# Designing a minibinder for the sensor histidine kinase TodS

Target sequence: MTQAIKILAVDDDELILNYIKSTLSPNYQVITTPSAHQAFEMIIRFRPDLLITDIVMDELDGLALSSLVRVARGSSDIPIIVLSAHDNDEIRAELAENEINLFLQKPCRASELLESVKALIEG

Starting binder sequence: SRERVVEKLEEYAKRLGEDASPEDLKALFDELIEAVRDDDPELAALFKENESVSGFFQDAVELFQDPDLSEKDYRRLKKVLIKIIEFLAEAAR

Folding the sequences together gives this model.
Amino acid sequence: MTQAIKILAVDDDELILNYIKSTLSPNYQVITTPSAHQAFEMIIRFRPDLLITDIVMDELDGLALSSLVRVARGSSDIPIIVLSAHDNDEIRAELAENEINLFLQKPCRASELLESVKALIEG
Amino acid sequence: SRERVVEKLEEYAKRLGEDASPEDLKALFDELIEAVRDDDPELAALFKENESVSGFFQDAVELFQDPDLSEKDYRRLKKVLIKIIEFLAEAAR
């Protein structure tokens, strides 16, 4: 039996969320939110199979969200893709600390996003 | 006053610096919880004004109660606490 693969995407930019949803929804069940705090609650409650998060968001960033995800029991192993326009040594150190599975630089082609998700889900 | 709250938050951030130990994190976490709950109405008001950040703080508090946290988990929670403190200090300015 196959189970539907659930993806949670977090970004305070509605255009990015719409882009992610339209790219991935043909193959996956995609849930989106603009809020990092709401995203953590959704992760605990609904247990998505993969998280896609932006680093830069209004109040708290996607690395703070990723830290809580890795600490929480039952979500500590969820694959995480980070989307960011920026790449520096400080970001790279936090990516390693939170065991981020893949970093994709914005802008990201739809084919690259889909292939990256497939690689993490299917192994 | 707002100036006092900002100074208090900046002092918490200094104490959490690069060399903060798990014991230091626990002590500061306990101080923040106590201040927000009962001891510092202006700090409590700041948390209430910032609902999403307050939610993250509550999530971190709940996770901190796990008796089996690894050393890496403490470092992760420390970084979250620093980000919360820095955001609130900025908001209070």

All structures and effects described here come from computational prediction, and none rests on a binding measurement.

## Helices 4 and 5 of the binder

Trial 1 applies Asp24Glu/Ser54Ile/Leu63Ile to the starting binder, the first parent sequence, and the result is expected to be a much weaker binder. Of the original residues, only Leu63 has steady contacts, lying against a nonpolar target patch formed by Leu68, Val71 and Ala72. Altered packing is a possible cause, but the variant cannot be placed reliably on the target, so its contacts are unknown. The parent sequence is kept unless a trial improves on it.

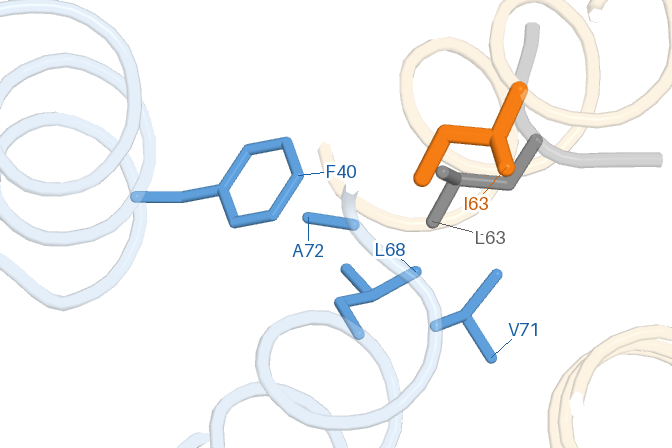
Leu63Ile beside target Phe40, Leu68, Val71 and Ala72, with the old side chain gray, the new one orange and target residues blue. Dashes in these pictures mark polar contacts in a single prediction; the text follows the consensus of the predictions, so the two can differ.

Trial 2, Leu63Pro/Arg75Leu/Arg76Gln, is also expected to give a much weaker binder. In the parent sequence, Arg75 pairs with target Glu97. Binder Arg76 lies along target Ser67, Arg70 and Val71, hydrogen-bonds to the Glu97 backbone and forms a salt bridge with Glu99. No dependable binding mode emerges for the variant, plausibly because two positive charges vanish while proline disturbs helix 4.

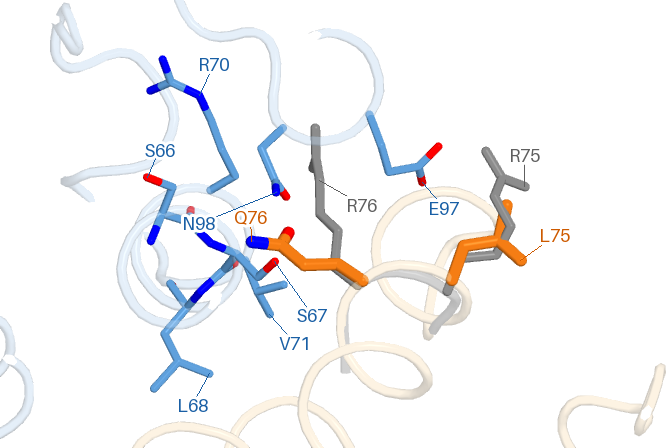
Arg76Gln and Arg75Leu near target Arg70, Val71 and Glu97, with the variant overlaid on the parent's pose.

In trial 3, Ser52Lys/Leu77Met/Phe87Asn, a weaker binder is expected. Binder Ser52 and Phe87 both meet target Glu59, by a hydrogen bond and by packing respectively, whereas their replacements only graze the target. Met77 adds target Leu68 to its contact with Val71, but neighboring packing thins and binder Lys83 loses its salt bridge to target Glu94. The losses appear to outweigh the gain.

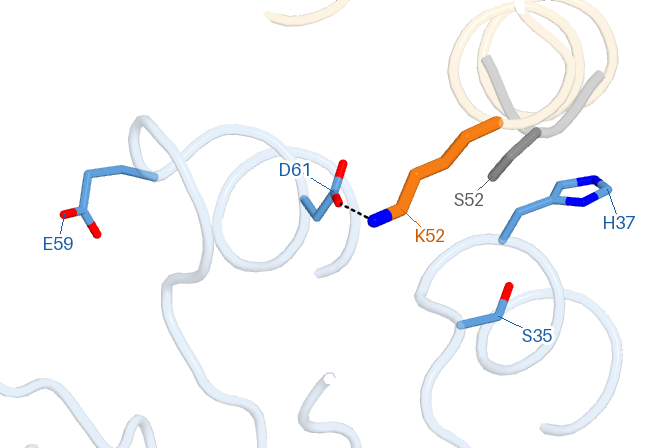
Ser52Lys with target Ser35, His37, Glu59 and Asp61.

Trial 4 introduces Phe56His/Arg76Leu/Lys83His and is expected to yield a far weaker binder. The binder's Phe56 ring normally nestles among target Ala36, His37, Leu60, Ala64, Leu65 and Leu68, a mostly hydrophobic site that probably suits polar histidine poorly. The other substitutions remove charges that pair with target Glu99, Asp61 and Glu94. Without a trustworthy model of the complex, these effects cannot be traced.

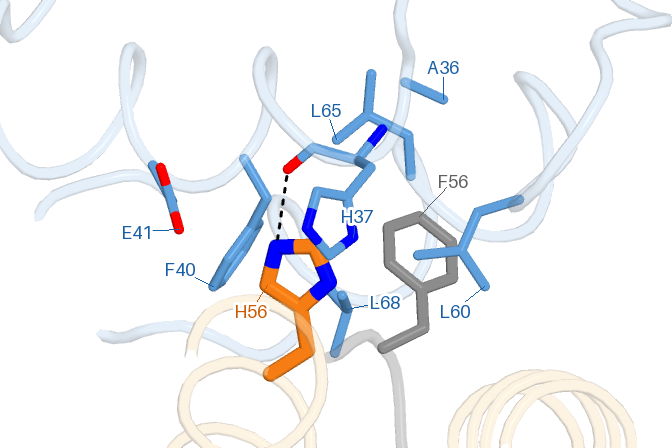
Phe56His among target Ala36, His37, Leu60, Leu65 and Leu68.

The variant in trial 5, Leu63Met/Arg76Tyr/Lys79His, is expected to be a much weaker binder. The original Lys79 only brushes target Glu94 and Glu97, so position 76 had more to lose, and tyrosine cannot reproduce arginine's salt bridge to target Glu99. This remains an inference, as the variant's placement is uncertain.

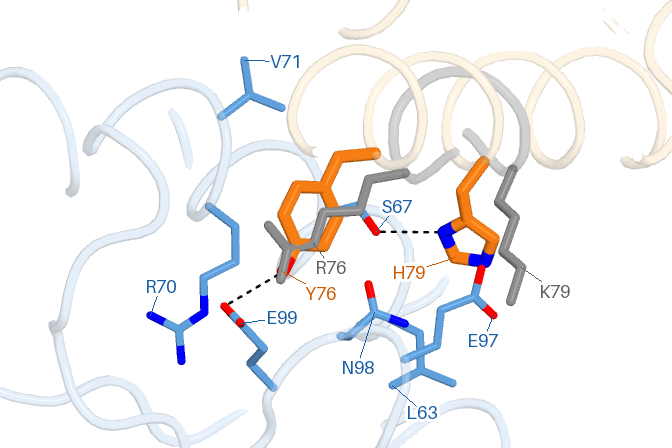
Arg76Tyr and Lys79His near target Ser67, Arg70, Val71, Glu97 and Glu99.

For trial 6, Leu69Pro/Asp73Glu/Leu77Gln, the expectation is again a far weaker binder. All three original residues border target Val71: Asp73 and Leu77 press against it from helix 5, and loop residue Leu69 touches it lightly. A polar glutamine and a stiffer loop may spoil this enclosure, although no reliable complex is obtained to show it.

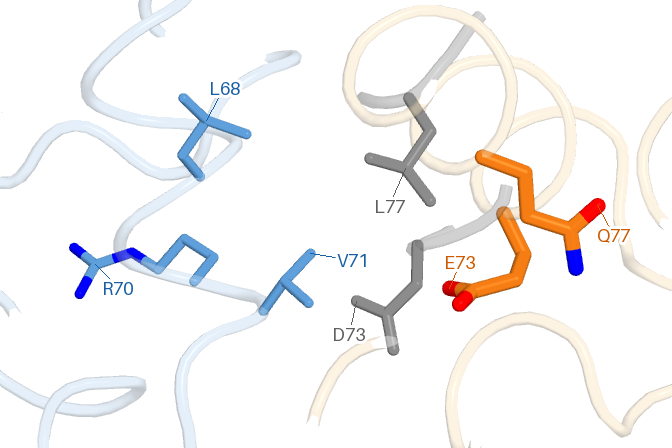
Asp73Glu and Leu77Gln beside target Leu68, Arg70 and Val71.

## The charged rim

Trial 7, Asp66Ile/Arg75Ser/Arg76Trp, is expected to produce a much weaker binder. Trp76 preserves arginine's packing and its hydrogen bond to the target Glu97 backbone. However, the three positions lose their salt bridges to target Arg73, Glu97 and Glu99, and binder Asp68 also parts from target Arg73. Binder Lys79 gains a bridge to target Glu97, yet the result suggests that this and the added bulk do not replace the lost charge pairs.

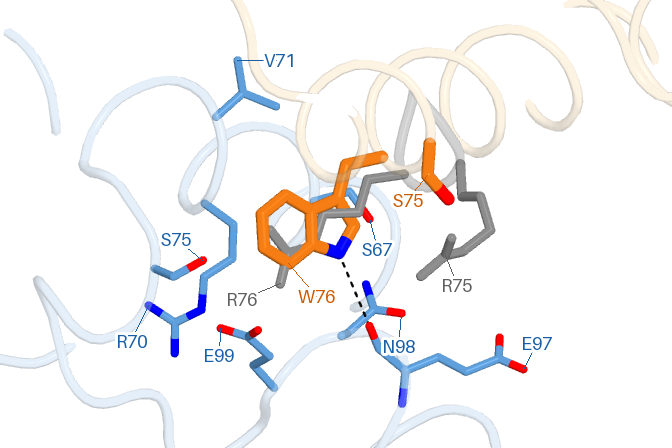
Arg76Trp and Arg75Ser with target Arg70, Val71, Glu97 and Glu99.

With Ser52Thr/Leu63Tyr/Asp68Glu in trial 8, a much weaker binder is expected. Thr52 still hydrogen-bonds to target Glu59, and Glu68 still pairs with target Arg73. Tyr63 exchanges target Leu68 for Phe40 and may be too large for the patch, but the contacts do not account for so steep a drop.

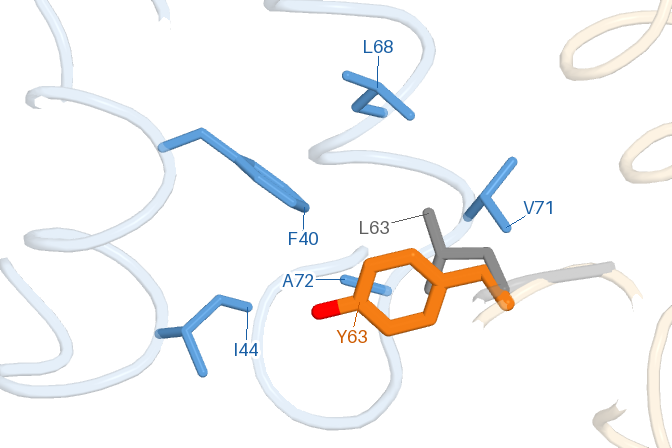
Leu63Tyr beside target Phe40, Ile44, Leu68, Val71 and Ala72.

Trial 9 makes Gly17Lys/Glu49Lys/Lys79Arg, and this variant is expected to be a stronger binder. Where Lys79 hardly reaches target Glu94 and Glu97, Arg79 rests against both and forms a salt bridge with Glu94. Arginine's longer reach and broad charged group offer the likeliest explanation. Positions 17 and 49 make no lasting contact, though their added positive charge could help against an acidic target. This variant becomes the parent sequence.

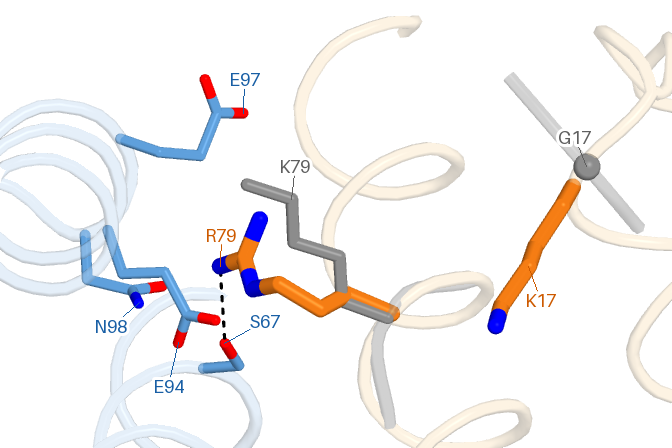
Lys79Arg and Gly17Lys, with target Ser67, Glu94, Glu97 and Asn98 drawn.

## Helix 4 and the adjoining loop

Trial 10, Glu34Arg/Leu63Ile/Arg79Gln, is expected to give a weaker binder than the new parent sequence. Neutral Gln79 lets go of target Glu94 and Glu97, Ile63 trades target Leu68 for Phe40, and position 34 stays out of contact. Either the lost salt bridge or the shifted packing could be responsible.

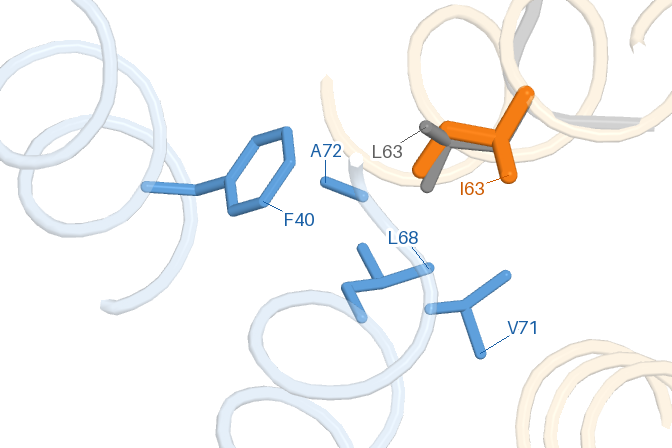
Leu63Ile with target Phe40, Leu68, Val71 and Ala72.

In trial 11, Phe56Arg/Asp59Asn/Asp68Asn, the variant is expected to be a far weaker binder. Arg56 hydrogen-bonds to the target Asp61 backbone but gives up the ring's contacts with His37, Ala64, Leu65 and Leu68. Asn59 avoids a like charge near target Glu41 while losing a hydrogen bond to His37, and Asn68 forms no salt bridge with target Arg73. Placing a charge in the hydrophobic site is probably the largest cost.

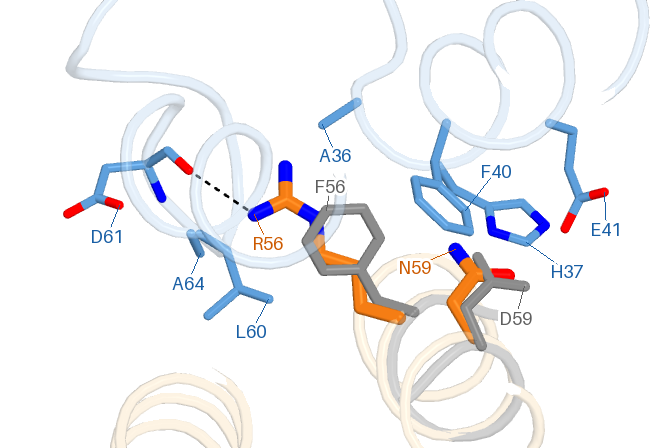
Phe56Arg and Asp59Asn near target Ala36, His37, Phe40, Leu60 and Asp61.

From Asp59Gln/Leu63Met/Arg79His, trial 12, a much weaker binder is also expected. Met63 retains leucine's partners and adds target Phe40, but Gln59 drops the hydrogen bond to target His37. The shorter, mostly neutral His79 scarcely reaches target Glu94. Extra nonpolar contact does not seem to repay these polar losses.

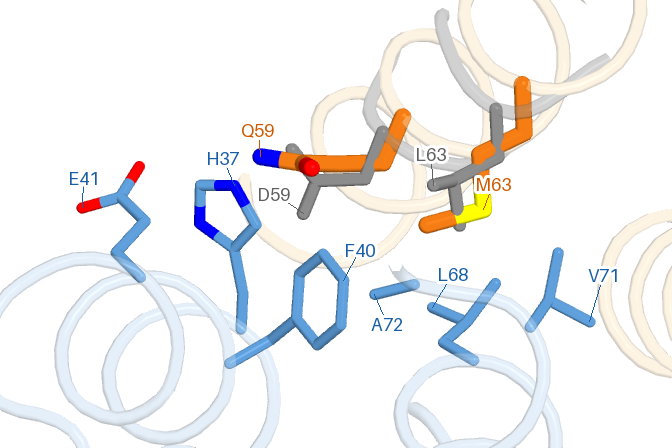
Leu63Met and Asp59Gln beside target His37, Phe40, Leu68 and Val71.

Trial 13 combines Glu62Asp/Leu63Val/Pro67Gln and is expected to yield a stronger binder. Compact Val63 keeps target Leu68, Val71 and Ala72 while adding Phe40. Unlike proline, Gln67 engages the target from the loop, lying against its Ala72 and Arg73 and hydrogen-bonding to the backbone of Val71 and Arg73. Position 62 remains out of contact. Together the gains apparently outweigh the loss of the binder Asp66 and Asp68 bridges to target Arg73, and of binder Arg76's contact with target Ser67. All three substitutions enter the parent sequence.

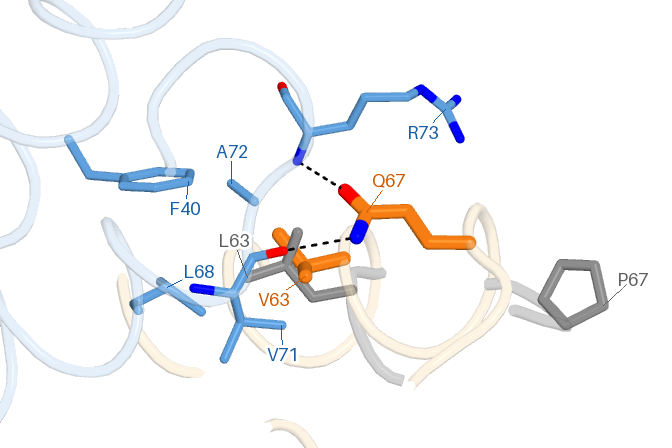
Leu63Val and Pro67Gln with target Phe40, Leu68, Val71, Ala72 and Arg73.

## Helix 5 and its surroundings

Trial 14, Lys72Leu/Arg75Gln/Arg76Ala, is expected to make a much weaker binder. It removes the charges that pair with target Glu97 and Glu99, and alanine is probably too short to cover target Arg70 and Val71. The variant finds no convincing position on the target, consistent with an important role for this basic cluster.

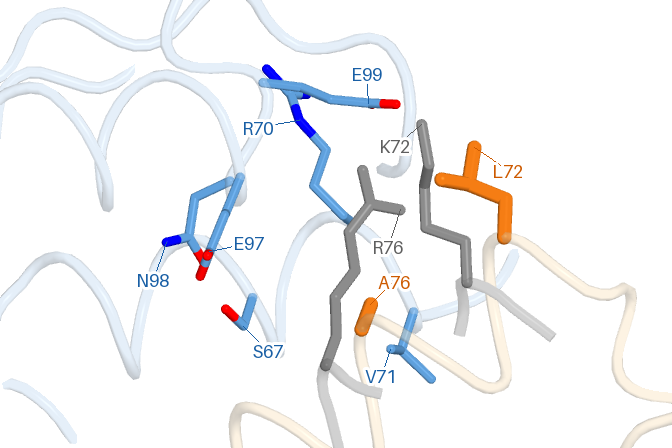
Arg76Ala and Lys72Leu near target Arg70, Val71, Glu97 and Glu99.

With Ala60Val/Leu69Ile/Lys83Glu, the trial 15 variant is expected to be a far weaker binder. Positions 60 and 69 have only marginal contacts to begin with. Lys83, by contrast, bridges target Asp61 and Glu94, and Glu83 instead sets a negative charge beside Asp61. Repulsion is the likely cause, accompanied by lost packing against target Leu60 and Ala72.

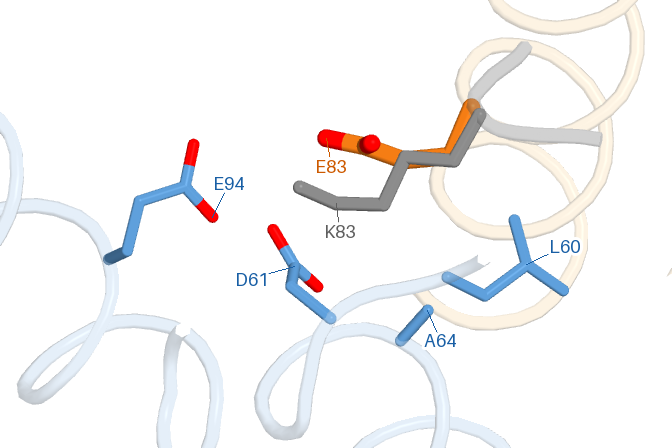
Lys83Glu beside target Leu60, Asp61, Ala64 and Glu94.

Trial 16, Lys48Glu/Ile85Met/Glu86Asp, leaves the expected binding strength about unchanged. None of these positions holds a steady contact before or after, which may be why even a charge reversal is tolerated. The parent sequence is retained.

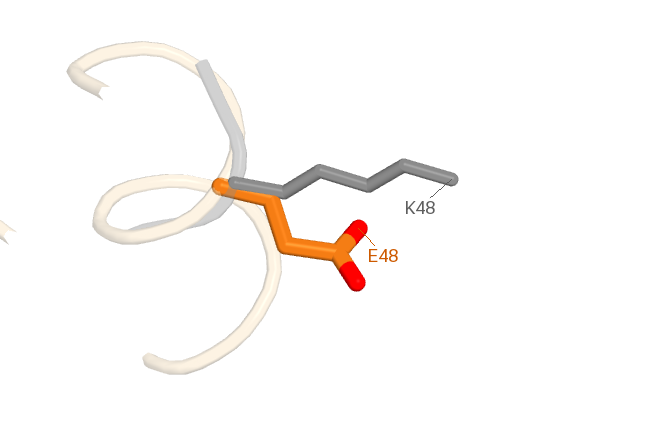
Lys48Glu, with no target residue near enough to draw.

In trial 17, Phe29Ile/Arg79Lys/Arg93Gln is expected to give a comparable binder. Lys79 pairs with target Glu97 in place of Glu94, positions 29 and 93 stay out of contact, and binder Leu77 slips off target Val71. Lysine thus seems adequate when it finds an acidic partner, a caution against crediting trial 9 to arginine alone. These substitutions are not adopted.

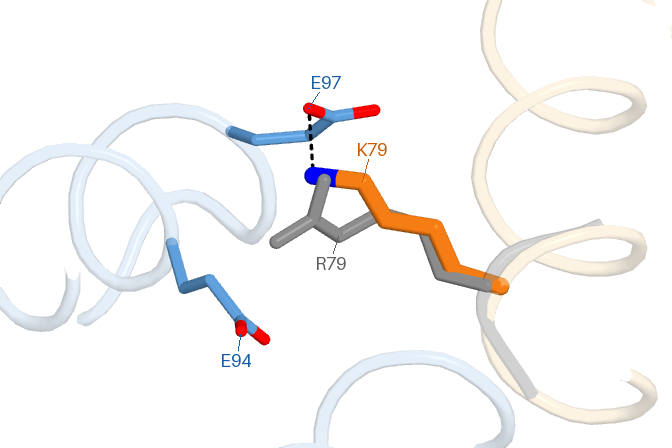
Arg79Lys with target Glu94 and Glu97.

## The whole interface

The best design comes from trial 13 and carries Gly17Lys/Glu49Lys/Glu62Asp/Leu63Val/Pro67Gln/Lys79Arg. Its interface is predicted with confidence, and it is expected to be a stronger binder than the starting design.

Final binder sequence: SRERVVEKLEEYAKRLKEDASPEDLKALFDELIEAVRDDDPELAALFKKNESVSGFFQDAVDVFQDQDLSEKDYRRLKRVLIKIIEFLAEAAR

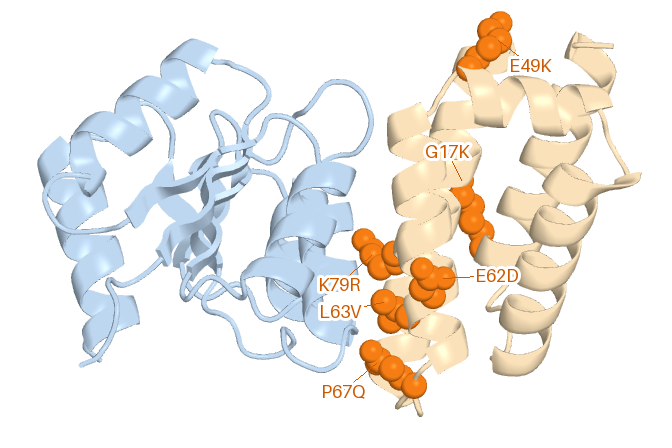
The final complex, with the target pale blue, the binder pale orange and side chains that differ from the start as orange spheres.

The predictions favor a hydrophobic center on helix 4, with Phe56 among target Leu60, Ala64, Leu65 and Leu68, and valine or leucine at binder position 63. At the edges, the favored design has Ser52 hydrogen-bonded to target Glu59, Asp59 to target His37, and Gln67 to the target backbone. Along helix 5, the predictions favor positive side chains at positions 72, 75, 76, 79 and 83, notably arginine at 76, facing target Asp61, Glu94, Glu97 and Glu99.

They disfavor histidine or arginine at binder position 56, neutral replacements for Arg76, and an acid at 83. Variants with isoleucine, methionine, tyrosine or proline at 63 also fare poorly. Because every trial changes several residues at once, each of these preferences is an inference from the overall pattern.